An arginine stands out among the acidic and hydrophobic side chains of one helix in the target, a response regulator from Oligoflexus sp. That helix and a neighbouring strand form the site for the nanobody followed here. All structures and binding outcomes below are computed, and none is measured in an experiment.

Target sequence: MIGEFIILAQSIFWREHFNRQLYRRGCQVNFLFVDDEPEILEWYVDLFRFMAPEAKLTMAADGRAALESCRSTHFSLIVTDCNMPNMDGMEFIRHLRSEDNLSRAAPVIIASGRDLPMDFIAKYDNVHEIQKPIHGQILLKLSSKLTKIPIF

Starting nanobody: QVQLVESGGGLVQPGGSLRLSCAASGIDFRIASMGWYRQAPGKQRELVARSTSSGSTRYADSVKGRFTISRDNDKSTVYLQMNSLKPEDTAVYYCNIFPFSGVTFTYDDSWGQGTQVTVSS

Folding the sequences together gives this model.
């Protein structure tokens, strides 16, 4: 209760300062969430909608859809599941980093139920693993660190 | 283009019941995930109940067993049946709809005006 008030007040002050910087630069902040389970995508939106109100939130059902979105939109953050149909998270990251698109260097958080291959993590820059089950506060703090956007 | 209109709030005594409605337009209601939220004075808006696109329902612990979310796809309307109301349920109640239907969707955080529920002893 009291902590919720403090978090909200900090978010309001931080948001106003952040908005001025974005307006000056003319940048739209976009986040991409990739998971084949609609309920997980809804959870991401509920988690981020109040904590990062200036970001537009895009959801994609698999890596193929995510990659297509990255061709037309610059994302400041991408959060992807590992196991998905059509194109899984690892294959998505491979294409994202190797093909021409607007999000080629974007920070990627990949959520996995088990350790990813060590050679995959070492091969691709700015890819960060988070273990399932995902804890919202940990995800918010990591997202804020990677994007340099105040997310509380 | 999505429009949300909440209704059904009012003043009620503790132990009473209310039924909230949220009429939506501009979306395909059958594939939407829907949520009811509330905001008490000086507090952050919180999730009360969710009806997911798969048909599952979820409730905040504080309302489990007392509140029931439902939908009528033909009327593009989501409902919140609130029973055994308590003074701490006093808040403005909002609905929000997630029309994720395809391969991608960009969320637009649009809220209606809400409907006031006041539970006073």
């Amino acid at each position: 209760m009291i902590g919720e008030f403090i978090i909200l007040a900090q978010s309001i002050f931080w948001r106003e300062h952040f908005n001025r910087q974005l307006y000056r630069r003319g940048c739209q902040v976009n986040f991409l969430f990739v998971d084949d389970e609609p309920e997980i995508l809804e959870w991401y939106v509920d988690l981020f909608r109040f904590m990062a109100p200036e970001a537009k939130l895009t959801m994609a059902a698999d890596g193929r859809a995510a990659l297509e979105s990255c061709r037309s939109t610059h994302f400041s953050l991408i959060v992807t599941d590992c196991n998905m149909p059509n194109m899984d998270g690892m294959e998505f990251i491979r294409h994202l980093r190797s093909e021409d698109n607007l999000s080629r260097a974007a920070p990627v958080i990949i959520a996995s139920g088990r350790d990813l291959p060590m050679d995959f993590i070492a091969k691709y820059d700015n890819v960060h693993e988070i273990q399932k089950p995902i804890h919202g506060q940990i995800l918010l703090k990591l997202s804020s660190k990677l994007t340099k956007i105040p997310i509380f | 283009q999505v429009q949300l209109v909440e209704s059904g709030g009012g003043l009620v005594q503790p132990g009473g019941s209310l039924r909230l409605s949220c009429a939506a337009s501009g979306i395909d209601f059958r594939i939407a995930s829907m949520g009811w939220y509330r905001q008490a004075p000086g507090k952050q808006r919180e999730l009360v109940a969710r009806s997911t696109s798969s048909g599952s329902t979820r409730y905040a612990d504080s309302v489990k067993g007392r509140f029931t979310i439902s939908r009528d796809n033909d009327k593009s309307t989501v409902y919140l049946q609130m029973n055994s109301l308590k003074p701490e349920d006093t808040a403005v109640y909002y609905c929000n709809i997630f029309p994720f239907s395809g391969v991608t969707f960009t969320y637009d955080d649009s809220w209606g005006q809400g409907t006031q529920v006041t539970v006073s002893s």

Numbering is sequential along each chain, with no antibody scheme applied. In the starting model, the binder's CDR1 and CDR2 meet the target's E39, E42 and D46, while CDR3 pairs with the target strand around M59 and gathers around that arginine, R49. Each variant is made from the template, meaning the best design so far.

## Variant 1: F100P and T104L

The binder bearing F100P and T104L is predicted to engage the target less tightly than the template does. In the template's CDR3, F100 rests against the target's L41 and M59, and T104 against A60 and A65. Proline removes an aromatic ring and constrains the backbone, while leucine adds bulk. Either could disturb the loop, but the variant has no reliable placement to show how.

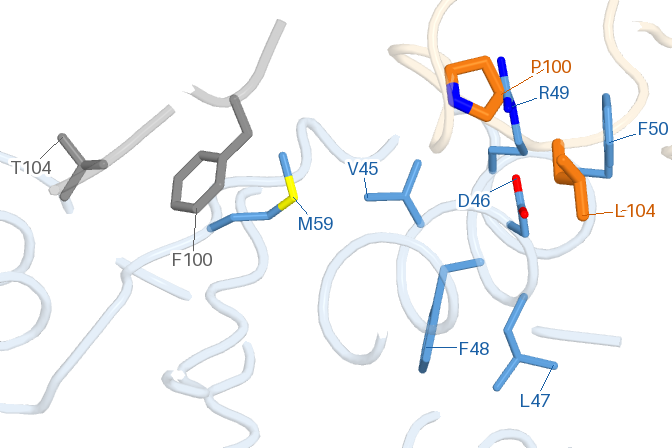
F100P and T104L laid onto the template's pose, with old side chains in gray, new ones in orange, and target residues V45 to F50 and M59 in blue. These views use one predicted model apiece and draw its polar contacts as dashes; the text counts only contacts that most of the models share.

## Variant 2: R50K and R58Y

Against the target, the form with R50K and R58Y is expected to perform worse than the template. In CDR2, R50 makes a salt bridge with the target's D46 and leans on E42, while R58 only grazes E39. Lysine keeps the charge but lacks arginine's broad hydrogen-bonding group, and tyrosine gives up a positive charge near an acidic surface. Both are plausible costs, though the new contacts are uncertain.

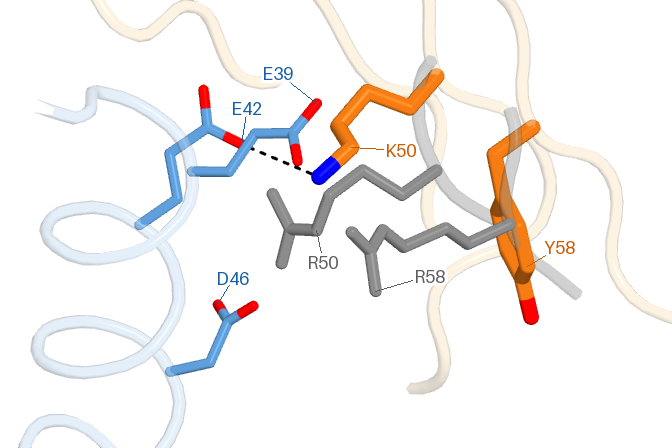
R50K and R58Y beside target residues E39, E42 and D46.

## Variant 3: M34S

In predicted binding, the M34S variant is impaired. This CDR1 residue has no lasting contact with the target, so contacts do not explain the result. The position usually points into a nanobody's core, where a small polar serine may support the loop poorly.

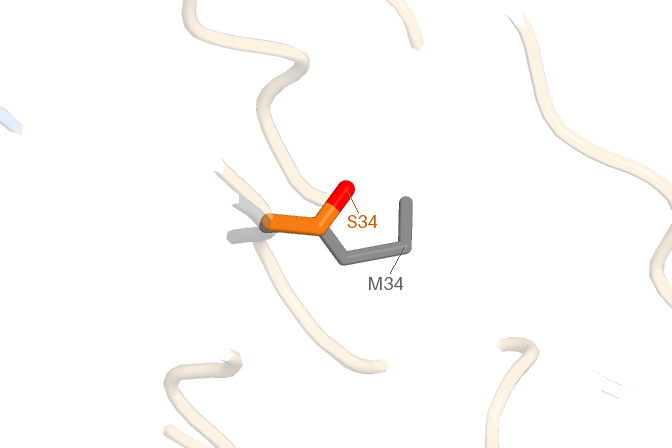
M34S, with no target residue near enough to be drawn.

## Variant 4: T52S, G102D and T104D

After T52S, G102D and T104D, the modelled binder holds the target more loosely than the template does. T52 in CDR2 hydrogen-bonds to and packs against the target's E39. In CDR3, G102 brushes the target's A61, and T104 lies on A60 and A65. The variant cannot be placed with confidence, but aspartates seem ill suited to this alanine patch, and serine may lose some packing.

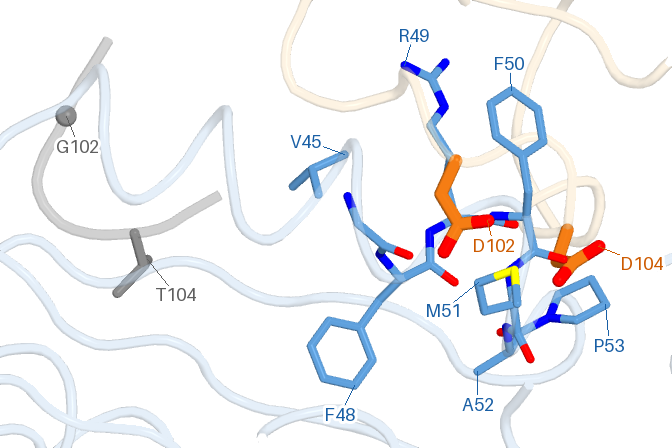
G102D and T104D laid onto the template's pose, with target residues V45 and L47 to P53.

## Variant 5: S54Y

The binder bearing S54Y is predicted to engage the target less tightly than the template does. S54 in CDR2 offers a hydrogen bond to the target's E39. Tyrosine also has a hydroxyl, but carries it at the far end of a large ring, probably too far out for the same bond. No dependable pose emerges to confirm this.

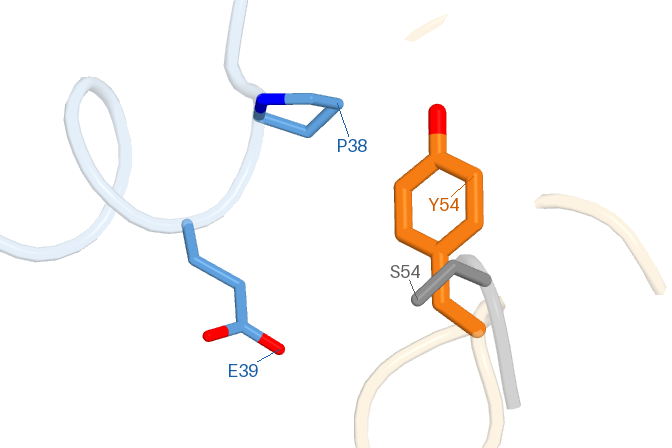
S54Y beside target residues P38 and E39.

## Variant 6: S33T, S54V and D109G

The form with S33T, S54V and D109G is computed to perform worse than the template. The original residues all have charged partners on the target: S33 hydrogen-bonds to E42, S54 to E39, and D109 in CDR3 forms a salt bridge with R49. Threonine keeps a hydroxyl, but valine and glycine cannot make those side-chain bonds. With no clear pose, the individual costs stay unknown, and the starting design remains the template.

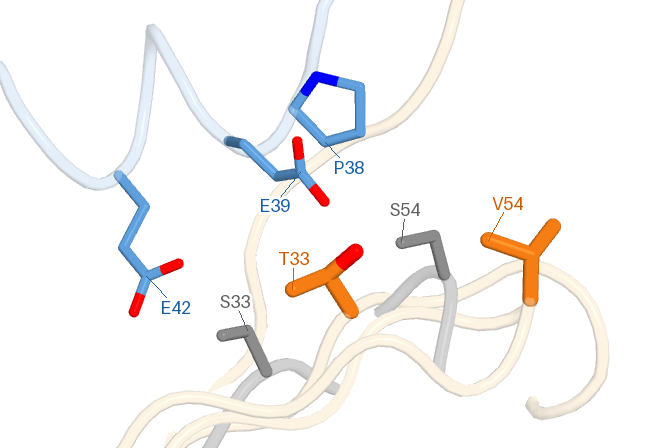
S33T and S54V beside target residues P38, E39 and E42.

## Variant 7: D28N and N96D

In predicted binding, the variant with D28N and N96D is improved. Position 28 in CDR1 makes no stable target contact with either residue. At position 96 in CDR3, a hydrogen bond to the target's R49 becomes a salt bridge. Elsewhere, the binder's R58 gains a salt bridge to D46 and T106 meets K56, while Y37 loses its bond to R49 and V103 leaves A65.

The new charge pairs are a plausible cause, although neither replacement is tested alone here. Both are carried forward.

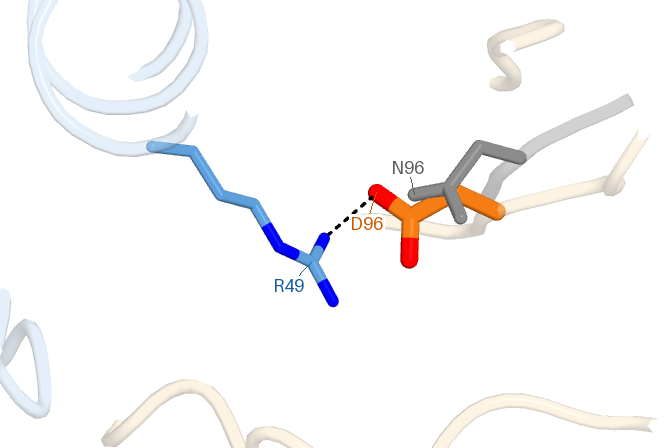
N96D beside target residue R49.

## Variant 8: M34S and F98R

After M34S and F98R, the binder is predicted to hold the target far more loosely than the template does. In this template, F98 in CDR3 lies against the target's E42 and M59. Arginine exchanges that ring for a flexible, charged chain, whose position is unresolved. Because M34S is already unfavorable alone, the result says little about arginine at 98.

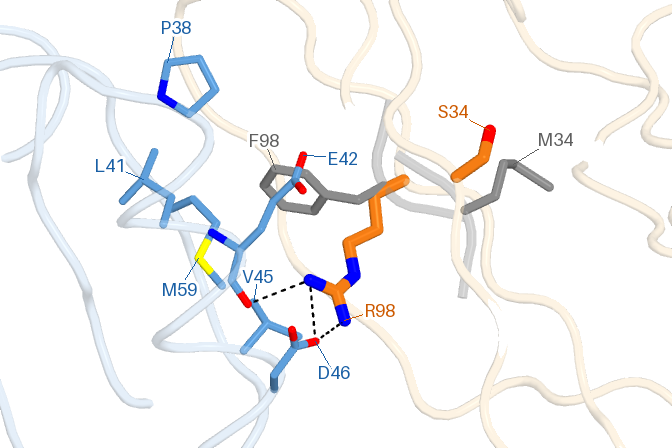
F98R and M34S, with target residues P38, L41, E42, V45, D46 and M59.

## Variant 9: F98R, P99V and G102R

The binder bearing F98R, P99V and G102R is predicted to engage the target more tightly than the template does. R98 still touches the target's E42 and adds salt bridges to E42 and D46, despite lying near the positive R49. V99 and R102 make no persistent target contact.

The pose shifts as well. The binder's R50 gains a salt bridge to E42 and F105 reaches A61, while D96 loses its bridge to R49 and V103 its backbone bond to A61. Matching the helix's acids probably helps, but the other two replacements may contribute by reshaping CDR3. All three enter the template.

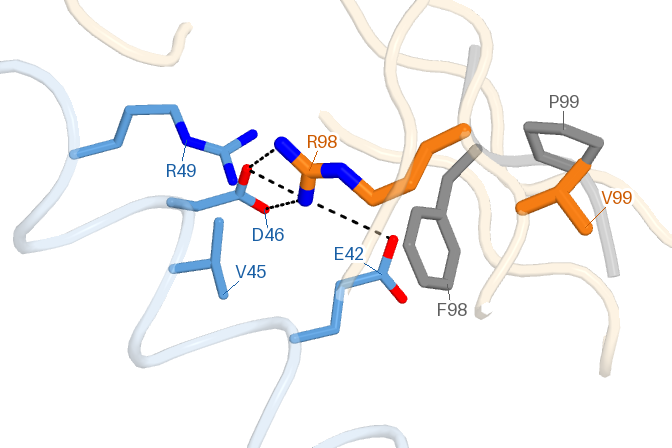
F98R and P99V, with the old binder laid onto the new pose, beside target residues E42, V45, D46 and R49.

## Variant 10: T52V, R98Q and F105L

The form with T52V, R98Q and F105L is expected to perform far worse than the template. Valine lacks the hydroxyl that T52 offers the target's E39, and glutamine lacks the charge that R98 brings to E42 and D46. Leucine has less surface than F105 to lay over the target's M59, A60 and A61. Any of these could matter, and the model settles on no trustworthy arrangement.

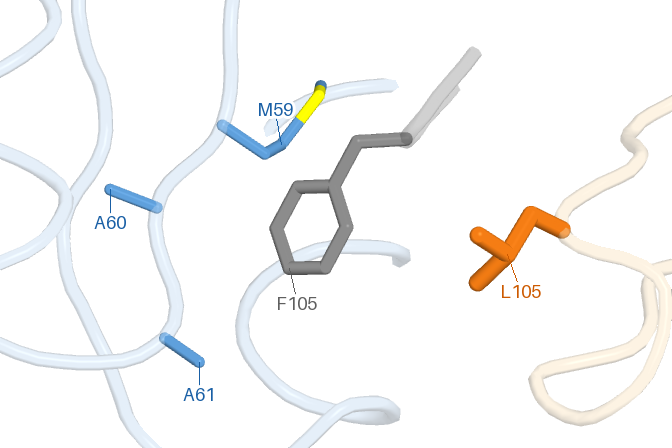
F105L laid onto the template's pose, with target residues M59, A60 and A61.

## Variant 11: S33I

In predicted binding, the S33I variant is severely impaired. S33 in CDR1 hydrogen-bonds to the target's E42. Isoleucine removes the hydroxyl and would push a branched hydrocarbon toward a carboxylate. Its actual contacts are uncertain, but this single replacement suggests a need for a small polar side chain.

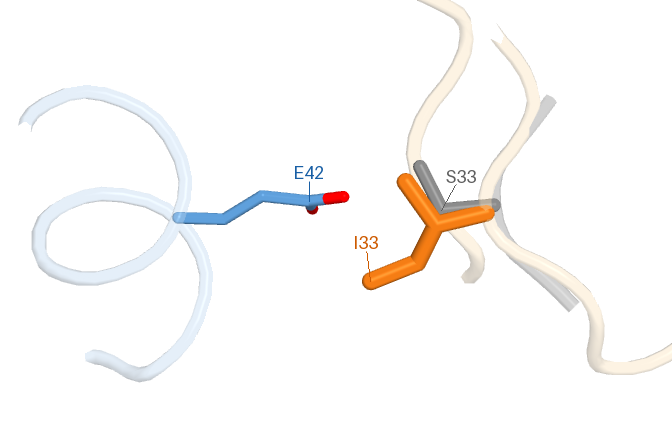
S33I laid onto the template's pose, with target residue E42.

## Variant 12: T52E, S56G and R98T

After T52E, S56G and R98T, the modelled binder holds the target far more loosely than the template does. The template's T52 and S56 both hydrogen-bond to the target's E39. Glutamate would face that residue with a like charge, and glycine has no hydroxyl to offer. Threonine at 98 cannot keep the salt bridges to E42 and D46. No firm pose results, but each change appears to suit the acidic helix less well.

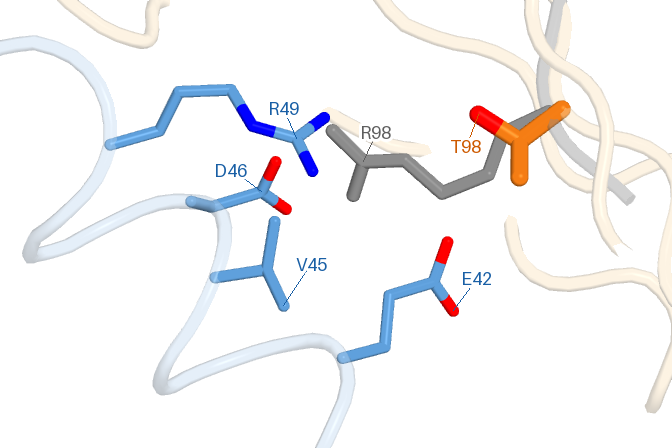
R98T laid onto the template's pose, with target residues E42, V45, D46 and R49.

## Variant 13: D96N

The binder bearing D96N is predicted to engage the target more tightly than the template does. Neither residue at 96 has a lasting target contact in this setting, so the effect seems indirect. The binder's F100 gains packing against M59, and F105 a backbone hydrogen bond with it. R98 leaves the target's E42 for V45, and T52 loses its bond to E39.

Aspartate may be useful while it pairs with the target's R49, then become a burden once the pose shifts and that partner is gone. The restored asparagine is carried forward.

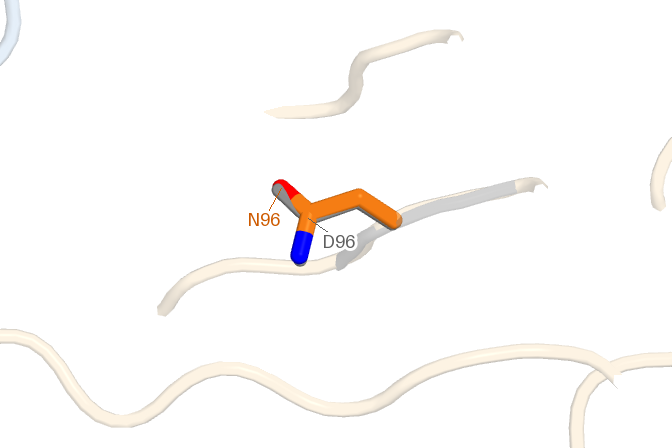
D96N, with the old binder laid onto the new pose and no target residue near enough to be drawn.

## Variant 14: R58W and T104Q

The form with R58W and T104Q is computed to perform far worse than the template. R58 lies against the target's W43 and forms a salt bridge with D46, whereas tryptophan only skims W43. Position 104 gives up a marginal contact with the target's T58. Although R98 regains its bridge to E42, this apparently does not compensate. Losing R58 is the likelier cause, but it is not isolated.

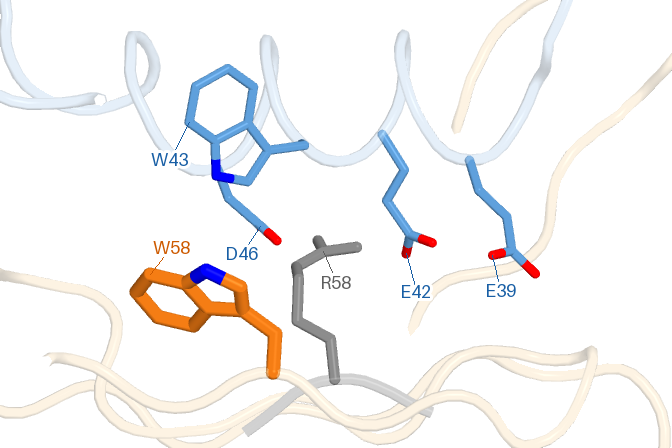
R58W beside target residues E39, E42, W43 and D46.

## Variant 15: R58P, R98Y and Y107W

In predicted binding, the variant with R58P, R98Y and Y107W is severely impaired. It adopts a different pose, in which P58 has no stable target contact. Y98 rests on the target's V45 and R49, but offers D46 only a hydrogen bond. W107 keeps Y107's contacts with V45 and M59 and adds L57, while losing L41, E42 and the backbone bond to R49. Removing salt bridges to D46 may explain much of the decline.

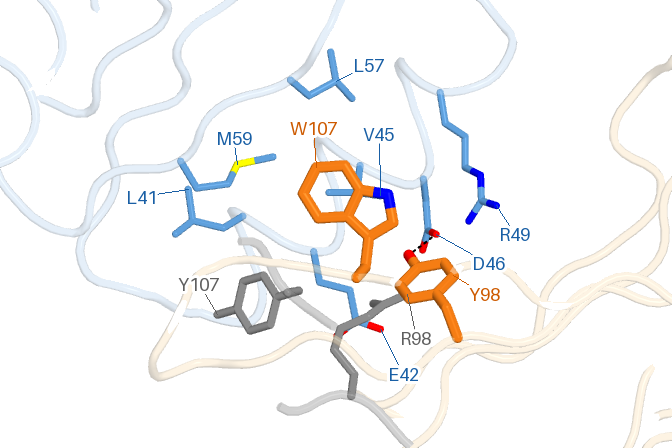
R98Y and Y107W beside target residues L41, E42, V45, D46, R49, L57 and M59.

## What the target wants

The best design is variant 13, predicted to bind far better than the start and with a confidently modelled interface. It carries D28N, F98R, P99V and G102R.

Final nanobody: QVQLVESGGGLVQPGGSLRLSCAASGINFRIASMGWYRQAPGKQRELVARSTSSGSTRYADSVKGRFTISRDNDKSTVYLQMNSLKPEDTAVYYCNIRVFSRVTFTYDDSWGQGTQVTVSS

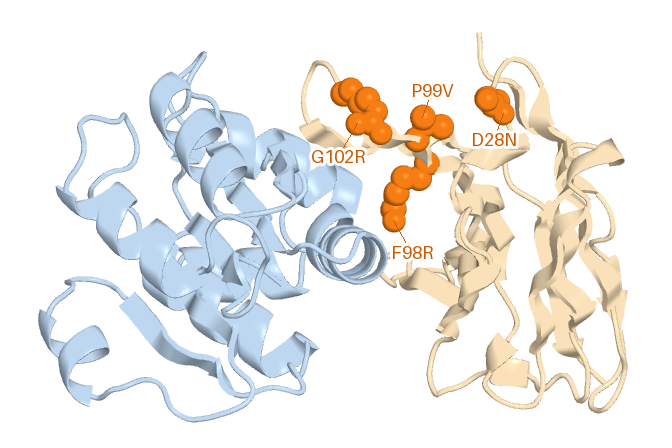
The final complex, with the target in pale blue, the binder in pale orange, and side chains that differ from the start as orange spheres.

The predictions favor a binder that answers the acidic helix with positive charge and small hydrogen-bond donors. Arginines at 50, 58 and 98 converge on the target's D46, joined by the hydroxyl of Y37. Serine at 33 serves E42, serines at 54 and 56 serve E39, and an aspartate at 109 pairs with the target's R49.

Around these polar contacts, the favored design places aromatic rings: F100 on the target's M59, Y107 across L41, V45 and M59, and Y37 and W111 on F50. The backbone of F105 pairs with the target strand.

The predictions disfavor bulky residues at 33 and 54, serine at 34, and combinations that strip arginines away from D46. Once R98 is in place in the remodelled CDR3, they prefer a neutral asparagine at 96 to an aspartate with no partner on the target.